A nanobody against an Akkermansia HicA family toxin

The target, a type II toxin-antitoxin system HicA family toxin from Akkermansia: MPKKIRELIKMLEKAGFTLDRCRGDHRQYKKGGLLYTVSGKLGQDAQRYQEKDVEKLCNQERKNKKHEK

The starting nanobody: QVQLVESGGGSVQAGGSLRLSCVASGDTLSINALGWFRQAPGKEREGVAALVVRIGVTYYADSVKGRFTVSLDNAKNTVYLQMNSLKPEDTALYYCAAATGGGPSIVNWDSFNYWGQGTQVTVSA

Folding the sequences together gives this model.
């Protein structure tokens, strides 16, 4: 079952993303240097790529990046 | 192995316009995002504009929103930065950059891993 766009937005907000800009159905979110645009009406079903992107953004391995070359 | 070559820099008076170009070559199919950064003397390099290659979504720094436009000619692997209503504070060395990691629809200012040599933009009062 696909998530709704509003569910993806709640996931991003819970993960610390904040809304930076909204233009129509395009909502641009940011967290530090990370940027992602969620497109679609709040009640729409998310596309699979949007679900994968949001899961990746919510599950990033920040605490494991203590030294990067 | 991505190479980026900028052009179009120069000197203009405040209120003027300038268009920067950047040609990407090499392993261009691996590029997820193209962007422009700038660095003024004594300041940290900052992201100015970025474009997600596959879907055309753009992002802008607050300081340039409404004045700058990033665009891509994907047939030529050339990204442009149209800079209008230029101000002296836009004076900087401008870099084209590419990101080949992360997700194809996600932008991270900190993950651009290929860089051009920069082109100088100078805006006089």
């Amino acid at each position: 079952m696909p998530k709704k766009i509003r569910e993806l937005i709640k996931m991003l907000e819970k993960a610390g993303f904040t809304l930076d800009r909204c233009r129509g159905d395009h909502r641009q979110y940011k967290k530090g240097g990370l940027l992602y645009t969620v497109s679609g009406k709040l009640g729409q079903d998310a596309q699979r790529y949007q679900e994968k992107d949001v899961e990746k953004l919510c599950n990033q391995e920040r605490k494991n990046k203590k030294h990067e070359k | 192995q991505v190479q980026l070559v900028e052009s179009g820099g120069g000197s203009v008076q405040a209120g003027g316009s300038l268009r920067l170009s950047c040609v990407a070559s090499g392993d261009t199919l691996s590029i997820n995002a193209l962007g422009w950064f700038r660095q003024a003397p004594g300041k940290e390099r900052e992201g100015v504009a970025a474009l997600v290659v596959r879907i055309g979504v753009t992002y802008y720094a607050d300081s340039v929103k409404g004045r700058f436009t990033v665009s891509l000619d994907n047939a030529k692997n050339t990204v442009y930065l149209q800079m209008n209503s230029l101000k002296p504070e836009d004076t900087a060395l401008y870099y084209c950059a590419a990101a080949t990691g992360g997700g194809p629809s996600i932008v991270n200012w900190d993950s651009f891993n290929y860089w051009g040599q920069g082109t100088q933009v100078t805006v006089s009062a």

The site combined target strands, notably Gln28 and Leu34 to Thr37, with the loop residue Gly33 and helical Tyr49, Asp53, Lys56 and Leu57. The nanobody reached it mainly through CDR2 and CDR3, numbered here sequentially along the chain. All structures and binding effects were computed, not measured. Each round mutated the best design so far, the template, and was compared with it.

We began in CDR3 with Gly102→Ile + Gly103→Glu + Ile106→Thr, which, according to the structural model, greatly decreased binding. Both glycines had grazed the target's Lys56, while Ile106 had packed against its Tyr36, Asp53 and Leu57. No reliable pose emerged. A smaller, polar threonine may have filled that largely hydrophobic patch poorly, although replacing flexible glycines could also have mattered.

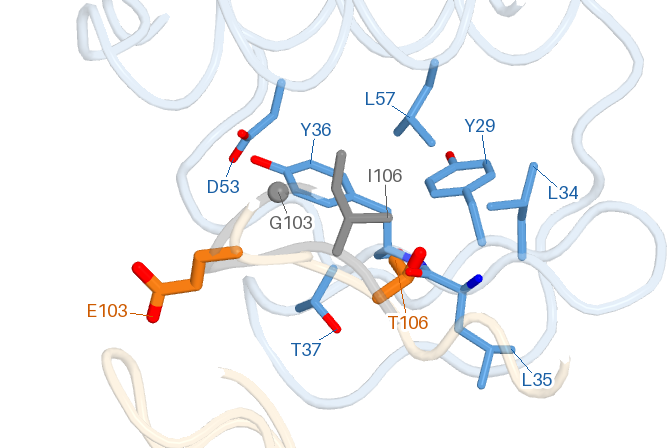
Ile106→Thr and Gly103→Glu overlaid on the earlier pose near Tyr36, Asp53 and Leu57, with old side chains gray, new ones orange and target residues blue. Here and below, any dashes link polar atoms that lie close in one sampled model; only those that persist from model to model count as bonds in the text.

According to the prediction, Ser105→Val + Ile106→Tyr + Asn108→Pro made the binder far worse at holding the target. Ser105 had lightly brushed the target's Tyr36, Tyr49 and Asp53, and Asn108 had rested on its Leu34. The placement became uncertain, perhaps because tyrosine crowded the Ile106 patch or proline constrained the loop.

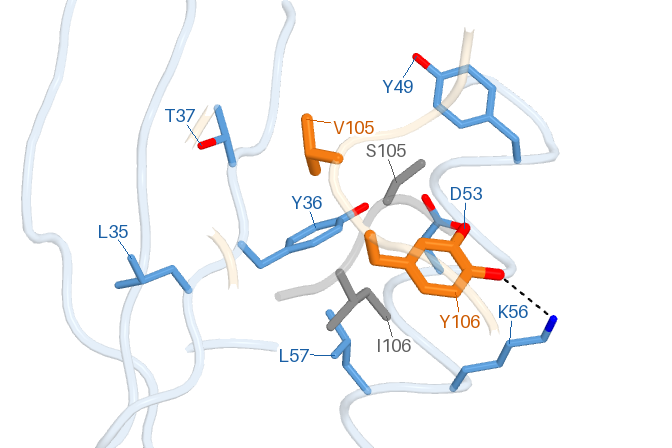
Ile106→Tyr and Ser105→Val beside target Tyr36, Tyr49, Asp53 and Leu57.

With Gly103→Asp + Asp110→Asn, predicted binding appeared enhanced. Where glycine had hardly reached the target's Lys56, Asp103 packed against it and formed a salt bridge, plausibly outweighing the like charge of nearby Asp53. Position 110 gave up a faint contact with target Gly33, and the binder's framework Asp62 gained a salt bridge to Lys30. The pair became the template, their separate contributions unknown.

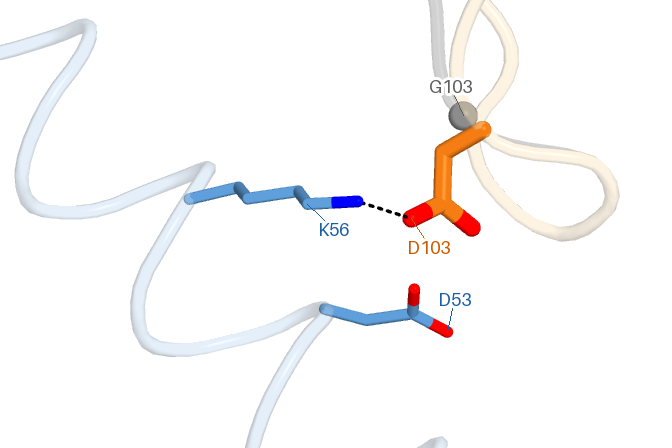
Gly103→Asp with target Asp53 and Lys56.

In the model, Asp103→Tyr + Ile106→Tyr + Val107→Leu sharply decreased binding. Val107 had packed on the target's Leu35 and hydrogen-bonded with it, backbone to backbone. The variant had no dependable pose. Removing the charge that paired with Lys56 and enlarging residue 106 were both plausible causes.

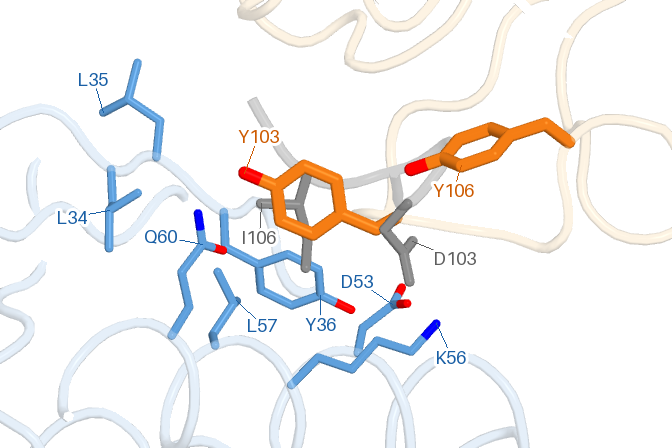
Asp103→Tyr and Ile106→Tyr near target Tyr36, Asp53, Lys56 and Leu57.

The next round, Ile106→Leu + Asn108→Thr, was predicted to make the binder much worse at holding the target. Packing on the target's Tyr36, Leu57 and Leu34 could no longer be assigned. Leucine matches isoleucine in size but branches differently, so shape may have mattered, unless the threonine was responsible.

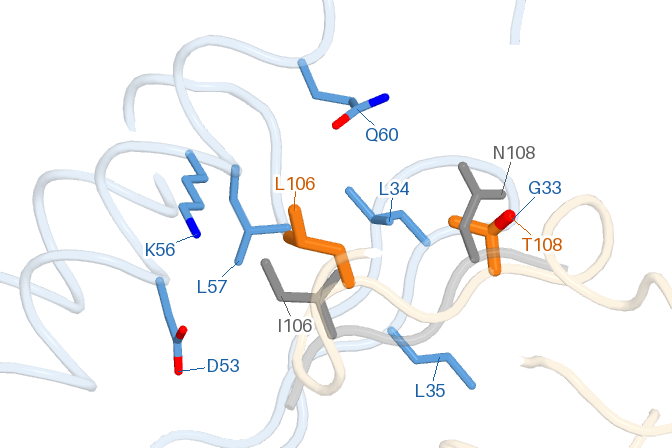
Ile106→Leu and Asn108→Thr near target Leu34, Asp53 and Leu57.

In the presence of Arg54→Gly + Asn108→Tyr, modelled binding appeared greatly diminished. Arg54, in CDR2, had only skimmed the target's Tyr49, whereas Asn108 had lain against Leu34. The model could not settle on a pose. A bulky ring at 108 might have fitted badly, or glycine might have loosened CDR2.

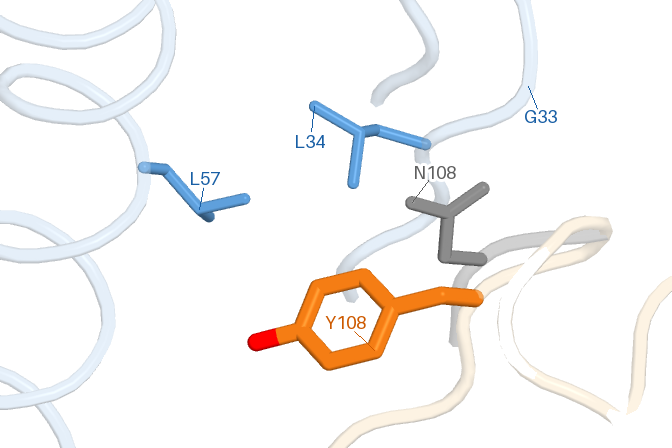
Asn108→Tyr overlaid on the earlier pose near target Gly33, Leu34 and Leu57.

According to the structural model, Arg54→Lys + Ser105→Asn + Val107→Leu increased binding. Asn105 turned serine's glancing contact into a hydrogen bond with the target's Asp53, a possible source of the gain. Leu107 kept valine's backbone bond and packing with Leu35, Lys54 made no lasting contact, and the binder's Ile106 stopped packing on Asp53. All three mutations entered the template.

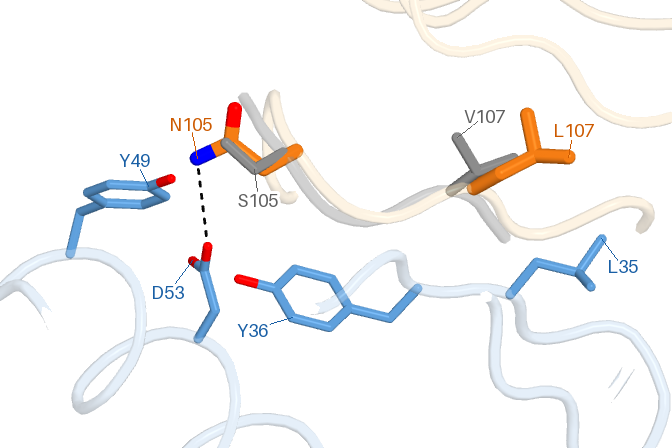
Val107→Leu and Ser105→Asn with target Leu35, Tyr36, Tyr49 and Asp53.

By prediction, Tyr59→Ile + Trp109→Glu left the binder far worse at holding the target. Tyr59, in CDR2, had packed on the target's Gln28, Leu35 and Tyr36 and hydrogen-bonded to Thr37, including its backbone. Trp109 had covered Gly33 and Leu35, with a backbone bond to Gly33. With both rings gone, no convincing pose remained, probably reflecting lost packing.

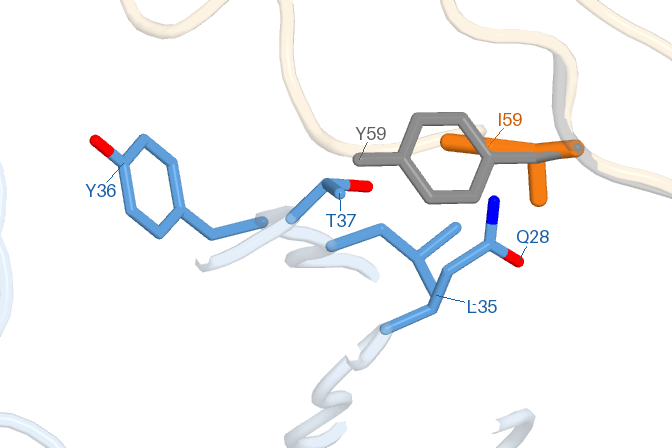
Tyr59→Ile overlaid on the earlier pose against target Gln28, Leu35, Tyr36 and Thr37.

With Asn108→Val + Trp109→Gln, computed binding appeared severely diminished. These neighbours had lain along the target's Gly33 to Leu35, and the variant could not be placed reliably. Glutamine could in principle keep the backbone bond, but offers much less nonpolar surface than tryptophan. The valine may also have contributed.

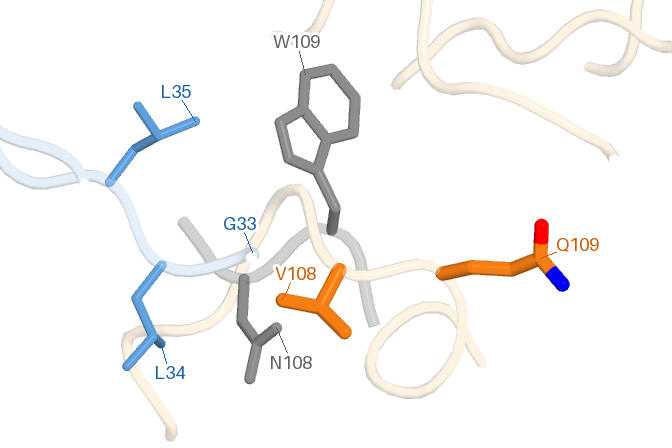
Asn108→Val and Trp109→Gln overlaid on the earlier pose along target Gly33, Leu34 and Leu35.

The model indicated that Ile106→Tyr + Leu107→Val + Asn108→Pro greatly decreased binding. The original residues had packed on the target's Leu34 to Tyr36 and Leu57, and their replacements gave no trustworthy pose. Valine had already bonded to Leu35 in the starting design, so suspicion fell on the tyrosine and proline.

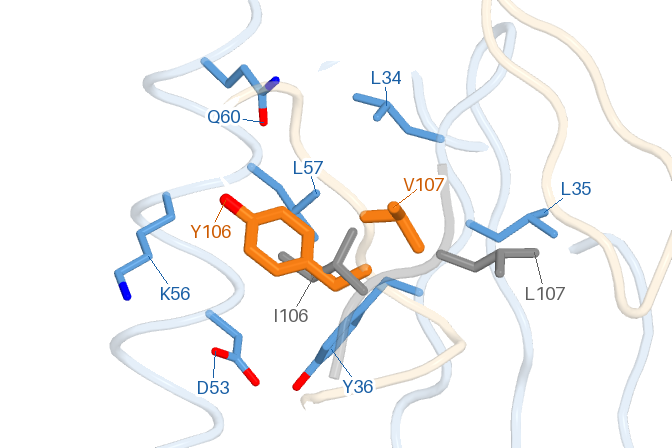
Ile106→Tyr and Leu107→Val near target Leu35, Tyr36 and Leu57.

According to the prediction, Tyr59→Trp + Asp103→Ser + Leu107→Tyr made the binder much poorer at holding the target. Its position was left unresolved. Tryptophan lacks tyrosine's hydroxyl, a possible partner for the target's Thr37, serine cannot form a salt bridge with Lys56, and a ring at 107 might have crowded Leu35.

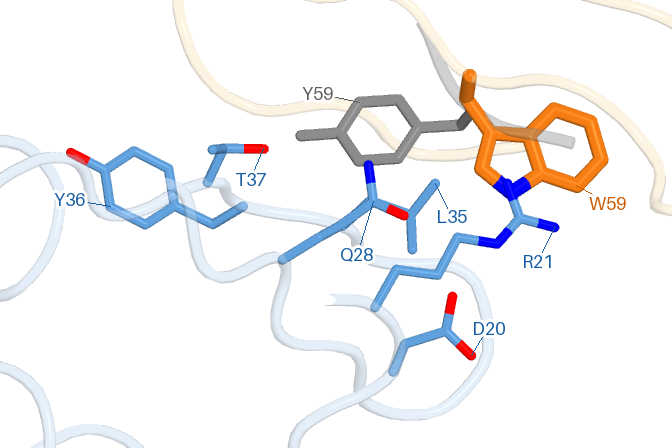
Tyr59→Trp near target Gln28, Leu35, Tyr36 and Thr37.

In the presence of Thr58→Ile + Asn105→Met, predicted binding appeared much weaker, with no secure pose. Methionine could not reproduce asparagine's hydrogen bond to the target's Asp53. Thr58, in CDR2, had bonded to Gln28 through its backbone, which isoleucine retains, so the old contacts did not fully explain the result.

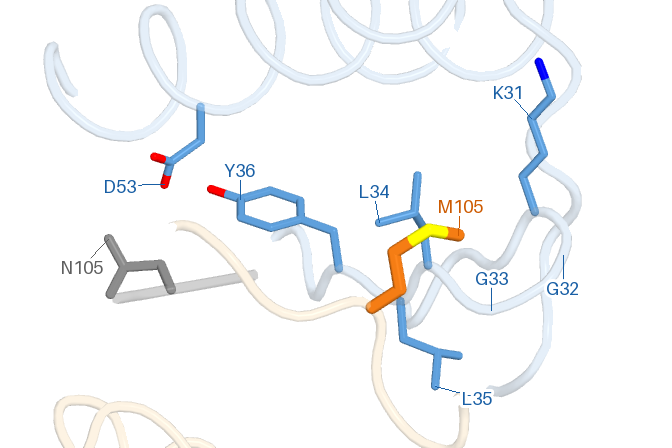
Asn105→Met overlaid on the earlier pose near target Leu35, Tyr36 and Asp53.

According to the structural model, Asn105→Tyr + Leu107→Val increased binding. Tyr105 traded the hydrogen bond to the target's Asp53 for packing on Tyr49, so that bond was evidently dispensable, and two aromatic rings may have made a better match. Val107 preserved the Leu35 contacts, and the binder's Ile106 packed on Asp53 again. Both mutations were carried forward.

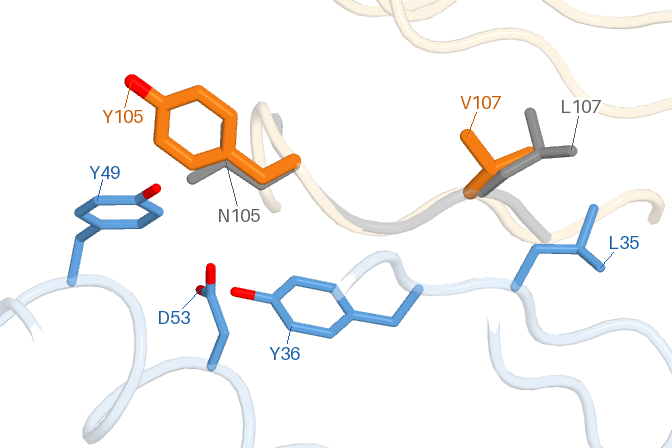
Leu107→Val and Asn105→Tyr with target Leu35, Tyr36, Tyr49 and Asp53.

Tyr59→Asn + Asp103→Gln was predicted to make the binder far worse at holding the target. No clear pose survived. Amides can hydrogen-bond, but asparagine lacks the ring that had spanned the target's Gln28, Leu35 and Tyr36, and glutamine lacks the charge that had paired with Lys56. Either loss could have sufficed.

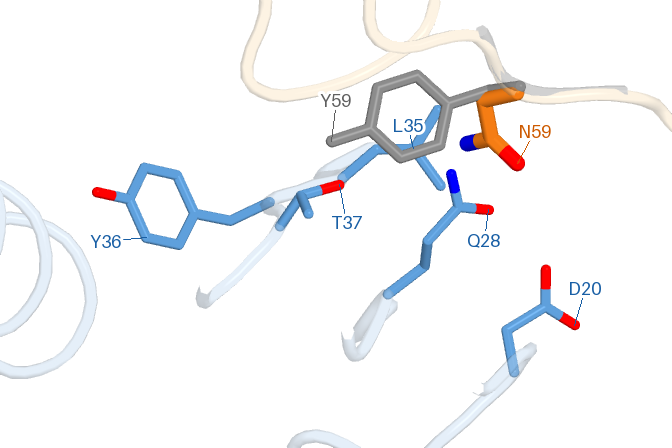
Tyr59→Asn overlaid on the earlier pose near target Gln28, Leu35, Tyr36 and Thr37.

With Tyr105→Val + Ile106→Tyr, modelled binding appeared sharply diminished, and the pose was uncertain. In effect the ring moved one position along, probably giving up the target's Tyr49 while crowding the patch at Tyr36 and Leu57.

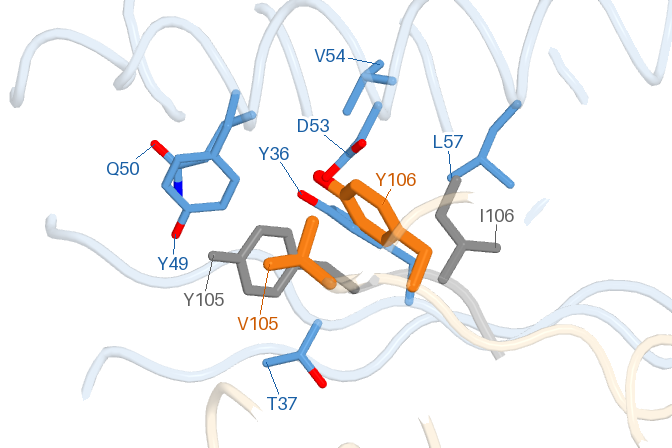
Ile106→Tyr and Tyr105→Val overlaid on the earlier pose near target Tyr36, Tyr49, Asp53 and Leu57.

In the model, Tyr59→Val + Ile106→Trp + Val107→Lys greatly decreased binding. All three original residues had packed on the target's Leu35 or Tyr36. Shrinking one, enlarging another and charging the third plausibly spoiled that nonpolar fit, and no credible pose was found.

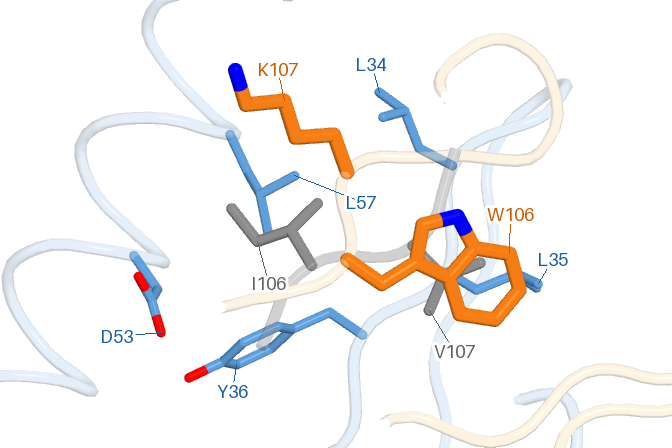
Ile106→Trp and Val107→Lys overlaid on the earlier pose near target Leu35, Tyr36 and Leu57.

The best design overall therefore carried Arg54→Lys + Gly103→Asp + Ser105→Tyr + Asp110→Asn: QVQLVESGGGSVQAGGSLRLSCVASGDTLSINALGWFRQAPGKEREGVAALVVKIGVTYYADSVKGRFTVSLDNAKNTVYLQMNSLKPEDTALYYCAAATGGDPYIVNWNSFNYWGQGTQVTVSA

It was predicted to bind far better than the start, with a confidently modelled interface. Alongside the CDR contacts already described, its Val57 packed on the target's Thr37, and framework Lys65 formed a salt bridge with Asp20. Its Asp62 sat near that same acid and no longer bridged to Lys30.

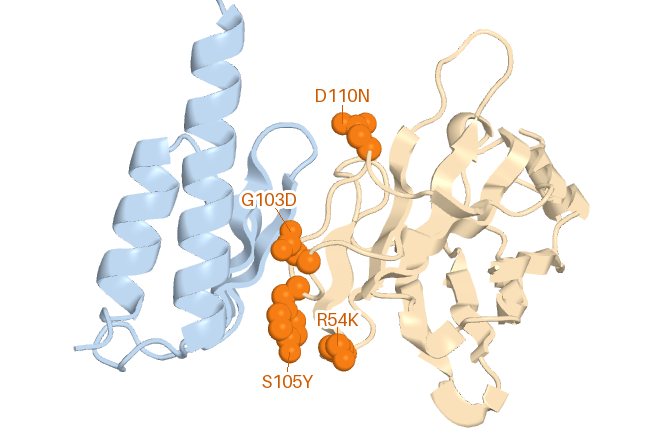
The final complex, with the target pale blue, the binder pale orange and side chains that differ from the start as orange spheres.

So what did this target want? The predictions favored a binder with tyrosine at 59, packing and hydrogen-bonding across target Gln28 and Leu35 to Thr37, and with CDR3 backbone bonds from 107 to Leu35 and from 109 to Gly33. That stretch did best with isoleucine at 106, a modest aliphatic residue, valine or leucine, at 107, asparagine at 108 and tryptophan at 109. Toward the helix, they favored aspartate at 103 for Lys56 and tyrosine at 105 for Tyr49.

They argued against giving up that salt bridge, and against replacing Tyr59, Ile106, Asn108 or Trp109, even with similar residues. Since mutations always came in groups, these were preferences drawn from combinations, with no single substitution tested alone.